Interviewer: The target is the retrovirus-related Pol polyprotein from transposon TNT 1-94, from Triticinae, possibly just one domain of it.

Target sequence: MALRSKLDDIKKLDSSAITYFNKIKVLADTLTSIGRPLSDEEFASYVIKGLDAEYDNLAEAVHNAKPPLPPHELFSRLLFTEQRIEA

Starting antibody Fv, numbered sequentially along each chain: VH: QVQLVQSGAEVKKPGASVKVSCRASGYSITYSVMSWVRQAPGQGLEWMGWIIRLYDMTDYSQKLQGRVTMTTDTSTNTVYMELRTLQSDDTAVYYCARSPIPIFSDDSHYGMDVWGQGTTVTVSS VL: DVVMTQSPLSLPVTLGQPASISCRSSQSLLQSNGDSYLNWFQQGPGQSPRRLIYKVSNRASGVPDRFSGSGSGTDFTLKISRVEAEDVGVYYCMQTSQGQFTFGGGTKVEIK

Predicted starting complex, target first:
């Protein structure tokens, strides 16, 4: 419970996609290193939760993905979306 | 520069409890997985459990579940391990060890990178 | 619990010669992120353990490059390319990939 609450507190806001994704990945990898890994679906949901409304199209795509996106693919889409928003 | 300093040796009778302290300097215990490992005389290393202050999580070895409690005091940067209902086969050197939680990617601090000096606990009748 | 089996239990070596220690887990240590959390420690006589290798093959800071780790899945190896007098002691593998952390039984390295 406290673990999920800590991950929920992480927001992208004005940080870069690289910085934001790495914060979540560090916490997720810490869990993996002690035998408590997040699933790809859980990891993706935490990444999406910290994004604002400009990322709603990405969030919908991630929600509908079958199978759930692995972290490296999710990062690529986050970075691409960030670039489109800034243009 | 990171150190873990443990409390001194203890002699206990069967049925008693022991509480060993592990005070950290050079970093905050909040950002670490703090583990306890023991070693009976002439034997190998045995993991006892871990506590993570940042996540408010603990996990204990199945063997010791119900007899061991780990707590933190962040004001003194100290982790405690209490083992209750001591038996003679609990005689061992007890170590604390940290595994830092990296703030940034590619931090190479996984797996018990700093160990305390050990605390000898002797349980004898 | 994951059982970690080390071999040999005792390893007498000649100074300057290579040494190799095996560690086998009862379950795969590969995690979903592609990492395996297999660590190696050395414990000198009368000393606390110290970390040598983390995540199978990554040398810890201050560990000489004569130490190397390798392996995958369930089979892992620690190698010392040229044994020195300071390398005596007991070596332990440890996994944290699967639930309860577990150590191997240890391998005692001695100079012949």
């Amino acid at each position: 419970m406290a673990l999920r609450s800590k991950l929920d507190d992480i927001k992208k806001l004005d940080s870069s996609a690289i910085t934001y994704f790495n914060k979540i990945k560090v916490l997720a990898d810490t869990l993996t290193s002690i035998g408590r890994p997040l699933s790809d679906e859980e990891f993706a949901s935490y990444v999406i939760k910290g994004l604002d409304a400009e990322y709603d199209n990405l969030a919908e795509a991630v929600h509908n993905a079958k199978p759930p996106l692995p972290p490296h693919e999710l990062f690529s889409r986050l970075l691409f979306t960030e670039q489109r928003i800034e243009a | 520069q990171v150190q873990l300093v443990q409390s001194g040796a203890e002699v206990k009778k069967p049925g008693a409890s022991v509480k060993v302290s592990c005070r950290a300097s050079g970093y905050s215990i909040t950002y670490s997985v703090m583990s306890w490992v023991r070693q009976a005389p002439g034997q190998g290393l045995e993991w006892m459990g871990w506590i993570i202050r940042l996540y408010d999580m603990t996990d204990y070895s199945q063997k010791l579940q119900g007899r061991v409690t780990m707590t933190t005091d962040t004001s003194t940067n100290t982790v405690y391990m209490e083992l209750r209902t001591l038996q003679s086969d609990d005689t061992a050197v007890y170590y604390c060890a940290r595994s830092p939680i990296p703030i940034f990617s590619d931090d190479s601090h996984y797996g018990m990178d700093v160990w305390g000096q050990g605390t000898t606990v002797t349980v004898s009748s | 619990d994951v059982v970690m089996t080390q071999s040999p239990l005792s390893l007498p070596v000649t100074l300057g010669q290579p040494a190799s220690i095996s560690c086998r887990s009862s379950q795969s240590l590969l995690q979903s992120n592609g990492d395996s959390y297999l660590n190696w420690f050395q414990q000198g006589p009368g000393q606390s353990p110290r970390r040598l290798i983390y995540k199978v093959s990554n040398r810890a800071s201050g560990v000489p490059d004569r130490f190397s780790g390798s392996g995958s899945g369930t089979d892992f190896t620690l190698k010392i390319s040229r044994v020195e007098a300071e390398d005596v002691g007991v070596y332990y593998c440890m996994q944290t990939s699967q639930g309860q952390f577990t150590f191997g039984g240890g391998t005692k390295v001695e100079i012949k």

Designer: All structures and binding effects here are inferred by computation, and none is an observation.

Interviewer: What does light F101->V, in CDR-L3, do in the first round?

Designer: The predicted effect is negative. Neither version can be placed on the target with confidence, so contacts cannot explain why the smaller side chain fares worse. The starting design remains the parent, the design on which the next mutation is made.

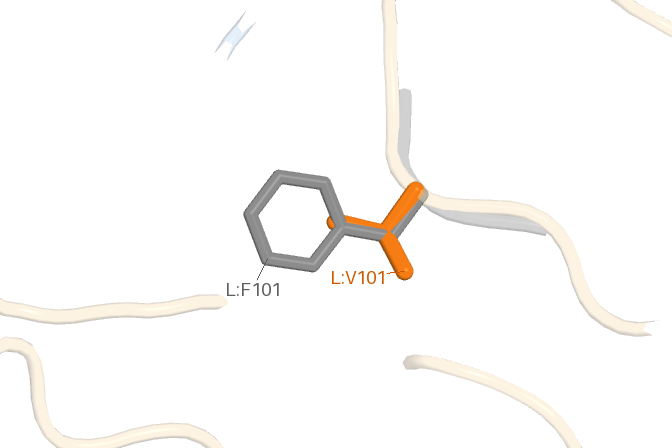
Light F101->V has no target residue near enough to draw; close-ups show old side chains in gray, new ones in orange and target residues in blue. Throughout, dashed lines are the polar contacts of just the one model drawn; the description keeps to bonds found in a majority of the models.

Interviewer: And light S97->K, in the same loop?

Designer: Predicted affinity is lower, so serine stays. Lysine adds length and positive charge, but the pose is still too uncertain to say what it meets.

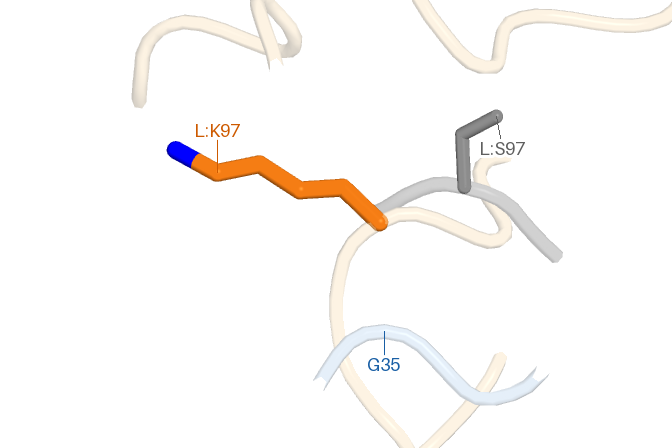
Light S97->K is shown with target G35.

Interviewer: What about light Q31->D, in CDR-L1?

Designer: Predicted affinity is much higher, and this becomes the parent. There is now a credible pose, with the aspartate against P37 in a target loop. A shorter side chain may fit there more easily, but that one contact hardly explains so large a gain.

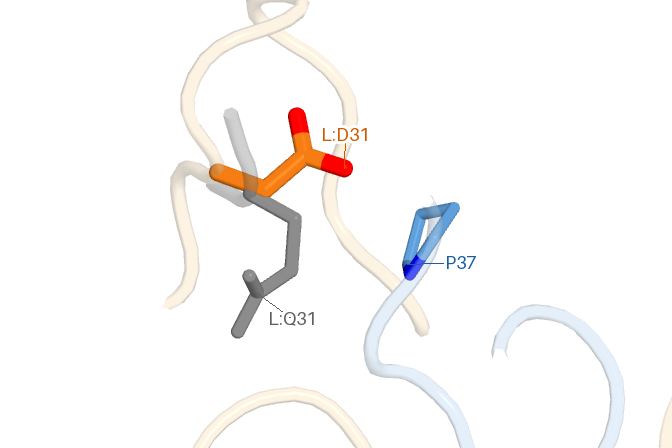
Light Q31->D is shown with target P37.

Interviewer: How does heavy H109->T, in CDR-H3, fare?

Designer: It is predicted to stabilize the complex and is carried forward. Neither residue keeps a steady contact with the target, so any benefit is presumably indirect, perhaps through the loop's shape.

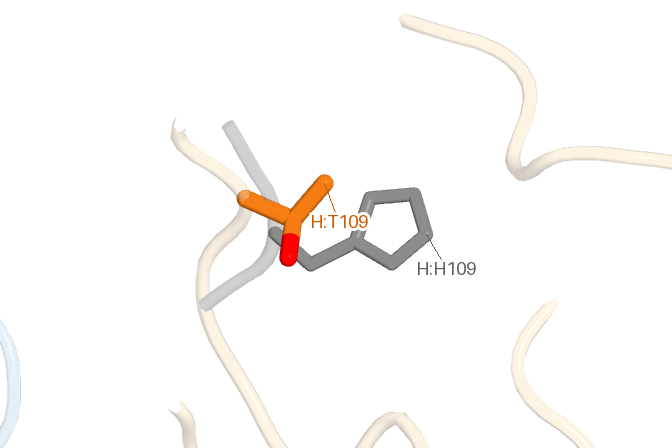
Heavy H109->T is shown, with no target residue within drawing range.

Interviewer: What happens with heavy P102->M/Y110->F, both in CDR-H3?

Designer: The predicted effect is strongly negative, and the pair is dropped. The new residues still lie against target D29 and T32, respectively, but their neighbours suffer. Heavy I103 loses its contact with target K25 and its backbone hydrogen bond to D29, and heavy F104 leaves target V26. Removing the rigid proline may loosen the loop, though this round cannot separate that from losing the tyrosine hydroxyl.

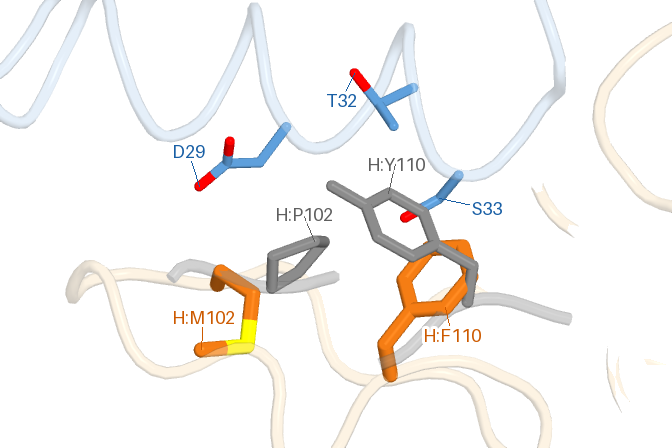
Heavy P102->M/Y110->F is shown with target D29, T32 and S33.

Interviewer: And heavy S99->Q, at the start of CDR-H3?

Designer: Predicted affinity rises, giving a new parent. Serine has no lasting contact, whereas glutamine hydrogen-bonds to the backbone of target S33. Its longer polar side chain probably spans a gap that serine cannot.

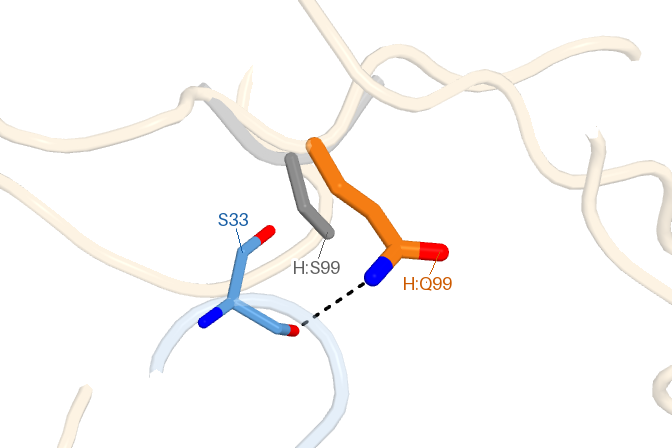
Heavy S99->Q is shown with target S33.

Interviewer: The next round combines heavy P102->G/light D31->N. What comes of it?

Designer: The pair is predicted to destabilize the complex greatly and is not kept. Glycine trades proline's packing against target D29 for backbone hydrogen bonds to K25 and D29, while asparagine sits closer against target P37 than aspartate did. The pose shifts, bringing heavy Y31 and L54 onto target V26 and giving heavy Q99 a new bond to S33. However, heavy V33, Y55 and M57 lose their packing with target I34, K6 and A2, respectively. The new contacts apparently do not compensate.

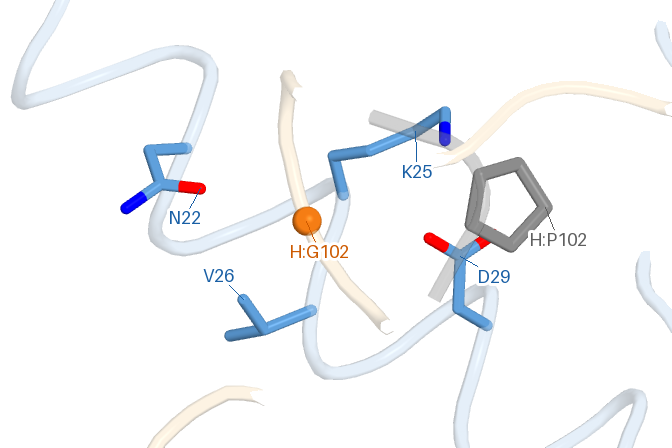
Heavy P102->G is shown with target N22, K25, V26 and D29.

Interviewer: What about heavy P100->E, also in CDR-H3?

Designer: Predicted affinity falls sharply, so proline stays. Its backbone hydrogen bond to target S33 disappears, glutamate finds no steady partner, and heavy I103 comes off target D29. The light chain gains contacts with target P37 and G35, yet the proline's restraint on the loop seems to matter more.

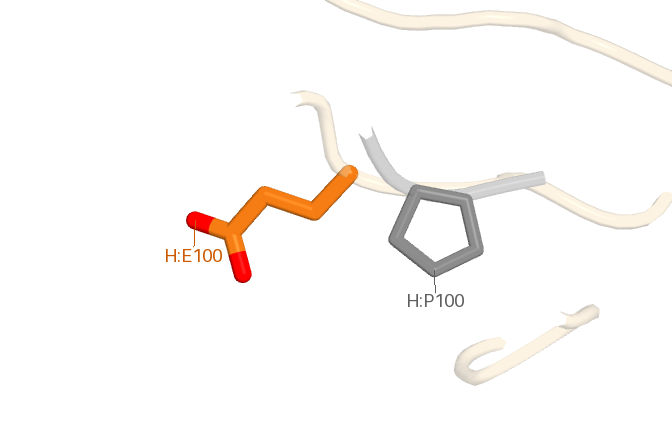
Heavy P100->E is shown, with no target residue close enough to include.

Interviewer: And heavy P102->G by itself?

Designer: The predicted effect is strongly negative, and the parent is unchanged. Glycine again bonds through its backbone to target K25 and D29, but heavy I103 loses its packing with K25 and V26 and its backbone bond to D29. This mutation alone could therefore account for the setback with light D31->N. Since the methionine variant also displaces I103, I infer that proline holds this neighbour against the helix.

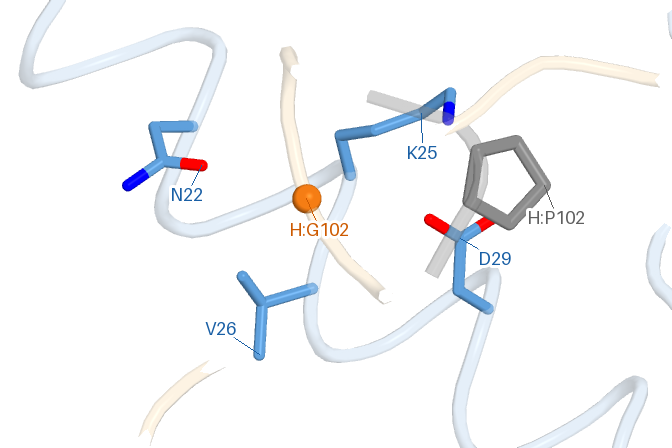
Heavy P102->G, made alone, is shown with target N22, K25, V26 and D29.

Interviewer: How does heavy Y55->H/light Y37->R turn out, in CDR-H2 and CDR-L1?

Designer: Predicted affinity is far lower, so both tyrosines remain. Heavy Y55 lies against target L3, K6, L27 and T30. Histidine gives up the K6 packing, although it hydrogen-bonds to T30 and, through its backbone, to K6. Arginine leaves target P37 to touch G35 and bond to the T32 backbone. Light D31 and S32 gain contacts with P37, while light N33 loses its bond to the target L38 backbone. Broad aromatic rings may suit these surfaces better, but neither mutation can be singled out.

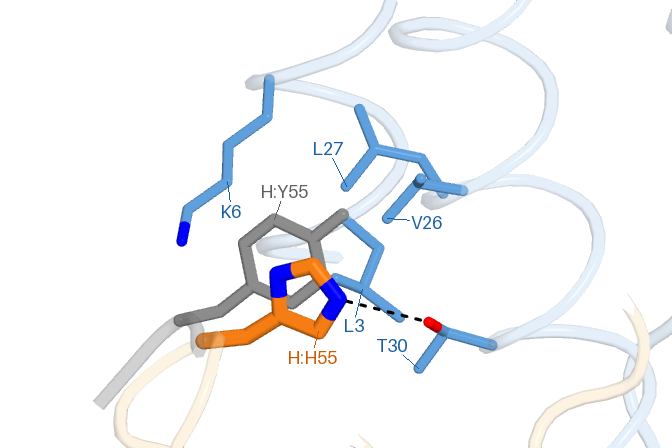
Heavy Y55->H is shown with target L3, K6, V26, L27 and T30.

Interviewer: What does heavy R53->E/M57->E do in CDR-H2?

Designer: The pair is predicted to stabilize the complex, and both mutations enter the parent. Position 53 has no steady target contact before or after. At 57, methionine touches target A2 and L3, whereas glutamate lies along L3 and K6 and forms a salt bridge with K6. Light D31 also settles against target P37. The charge pairing is a plausible source of the gain, though neither mutation is tested alone.

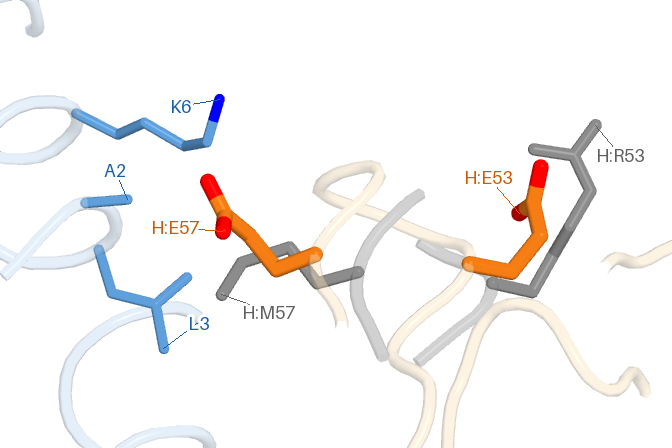
Heavy R53->E/M57->E is shown with target A2, L3 and K6.

Interviewer: And light D31->F?

Designer: The predicted effect is about neutral, and aspartate is retained. Phenylalanine also rests on target P37, while light N33 loses its bond to the L38 backbone. With such different side chains performing alike, neither negative charge nor small size looks essential here, and the earlier gain over glutamine remains unexplained.

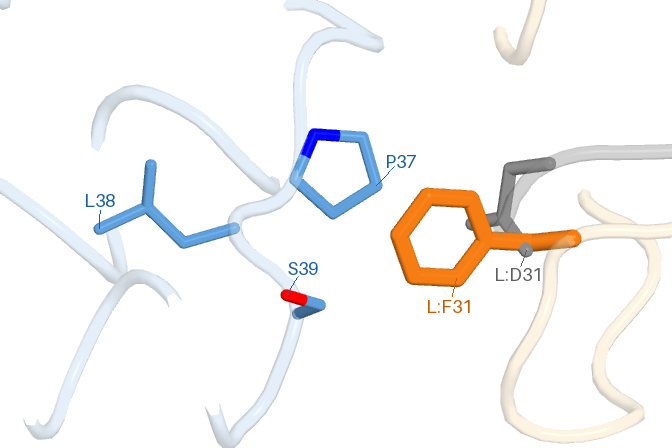
Light D31->F is shown with target P37, L38 and S39.

Interviewer: What about its neighbour, light S32->T?

Designer: Predicted affinity is essentially unchanged, so the parent stands. Serine grazes target S39, and threonine brushes both P37 and S39. An extra methyl group probably matters little at the rim of the interface.

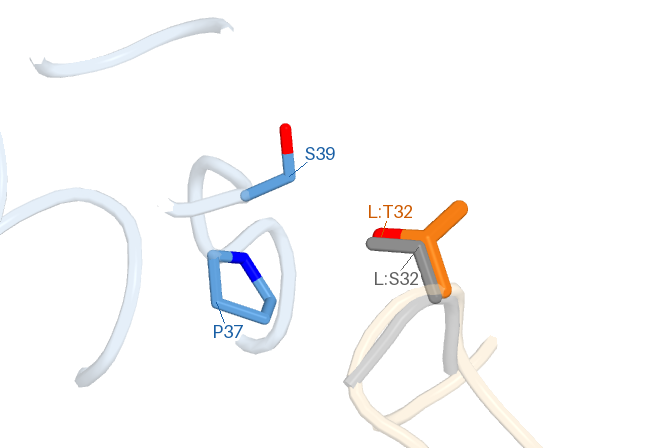
Light S32->T is shown with target P37 and S39.

Interviewer: How does heavy V33->G, in CDR-H1, fare?

Designer: It is predicted to destabilize the complex severely and is discarded. Valine makes a hydrophobic contact with target I34, which glycine has no side chain to replace. The pose moves: heavy I52 leaves target T30, heavy Y55 loses its bond to the L27 backbone, and heavy E57 slides from K6 toward A2 and the L3 backbone. Valine seems to help seat the whole heavy chain.

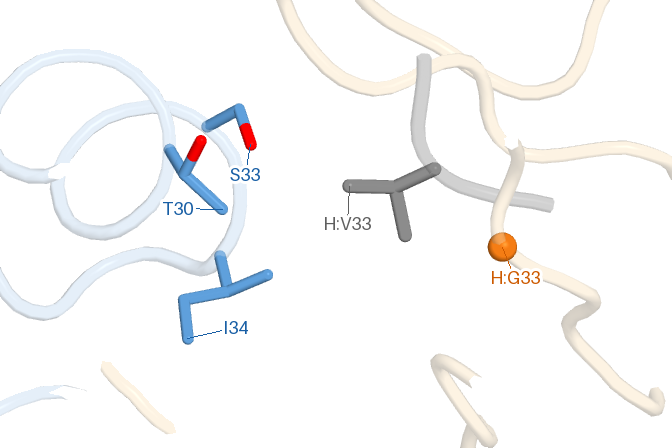
Heavy V33->G is shown with target T30, S33 and I34.

Interviewer: And heavy I101->T, in CDR-H3?

Designer: The predicted effect is strongly negative, so isoleucine stays. It fits against target D29 and T30, whereas the smaller, more polar threonine only skims T30 and S33. Heavy I103 also loses its packing with K25 and D29 and its backbone bond to D29. The position may need more nonpolar bulk.

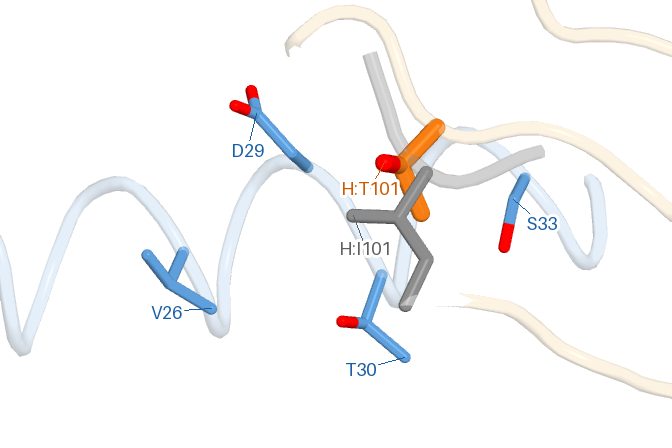
Heavy I101->T is shown with target V26, D29, T30 and S33.

Interviewer: Then what does heavy I101->L do?

Designer: Predicted affinity is again much lower, and the mutation is dropped. Leucine makes only glancing contact with target T30, and the pose shifts. Heavy P102 reaches T30 and light T96 and G99 bond to the target G35 backbone, but heavy I52, Y55 and E57 lose interactions with T30, L27 and K6, respectively. Threonine keeps isoleucine's branching near the backbone and leucine keeps its bulk, so the site appears to need both.

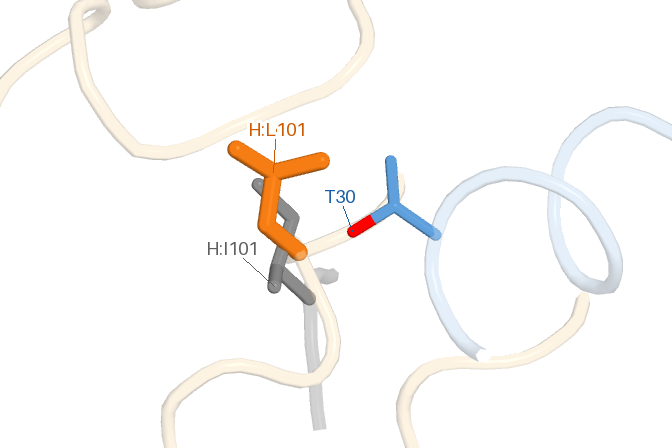
Heavy I101->L is shown with target T30.

Interviewer: What about heavy Y55->L?

Designer: The predicted effect is strongly negative, and tyrosine is kept. Leucine still touches target L3, L27 and T30, but loses the K6 packing, the backbone bond to K6 and the bond to the L27 backbone. Histidine also lacks that packing and the L27 bond, which suggests that tyrosine's long ring and hydroxyl both contribute.

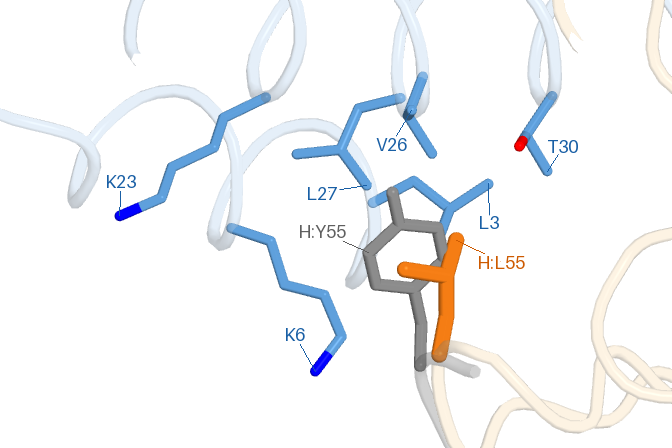
Heavy Y55->L is shown with target L3, K6, K23, V26, L27 and T30.

Interviewer: Which design is best overall?

Designer: The one carrying heavy R53->E/M57->E/S99->Q/H109->T and light Q31->D. Its predicted affinity is far higher than that of the start, and its modelled interface is confident.

Final sequence: VH: QVQLVQSGAEVKKPGASVKVSCRASGYSITYSVMSWVRQAPGQGLEWMGWIIELYDETDYSQKLQGRVTMTTDTSTNTVYMELRTLQSDDTAVYYCARQPIPIFSDDSTYGMDVWGQGTTVTVSS VL: DVVMTQSPLSLPVTLGQPASISCRSSQSLLDSNGDSYLNWFQQGPGQSPRRLIYKVSNRASGVPDRFSGSGSGTDFTLKISRVEAEDVGVYYCMQTSQGQFTFGGGTKVEIK

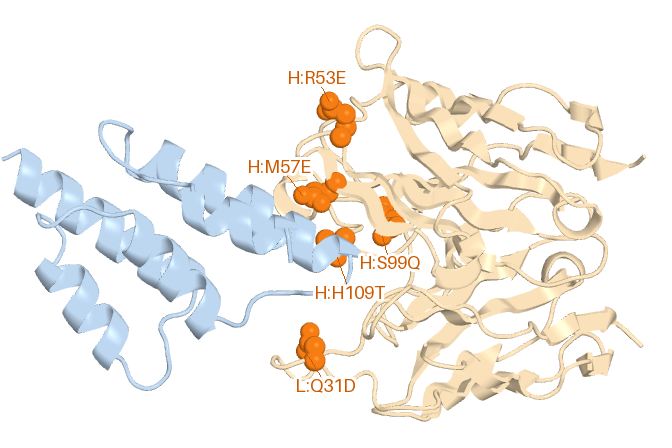
The final complex is shown with the target in pale blue, the binder in pale orange and the mutated side chains as orange spheres.

Interviewer: So what does this target want from a binder?

Designer: The predictions favor close, largely hydrophobic packing along the target helix from K25 to I34. Heavy I101, P102, I103 and F104 cover K25, V26, D29 and T30, with heavy I52 also on T30 and heavy Y110 on T32. Heavy V33, heavy W50 and light F101 surround I34. Tyrosine is preferred at heavy 55, where it spans target L3, K6, L27 and T30.

The favored polar partners are glutamine at heavy 99, reaching the target S33 backbone, and probably an acid at heavy 57, facing K6. Light D31, N33, Y37 and G99 meet the target loop from R36 to L38. There is some latitude here, with aspartate or phenylalanine at light 31 and serine or threonine at light 32.

The predictions argue against replacing heavy P100 or P102, shrinking heavy V33, or swapping heavy I101 or Y55 even for another hydrophobic residue. New hydrogen bonds are not expected to make up for disturbing that packing.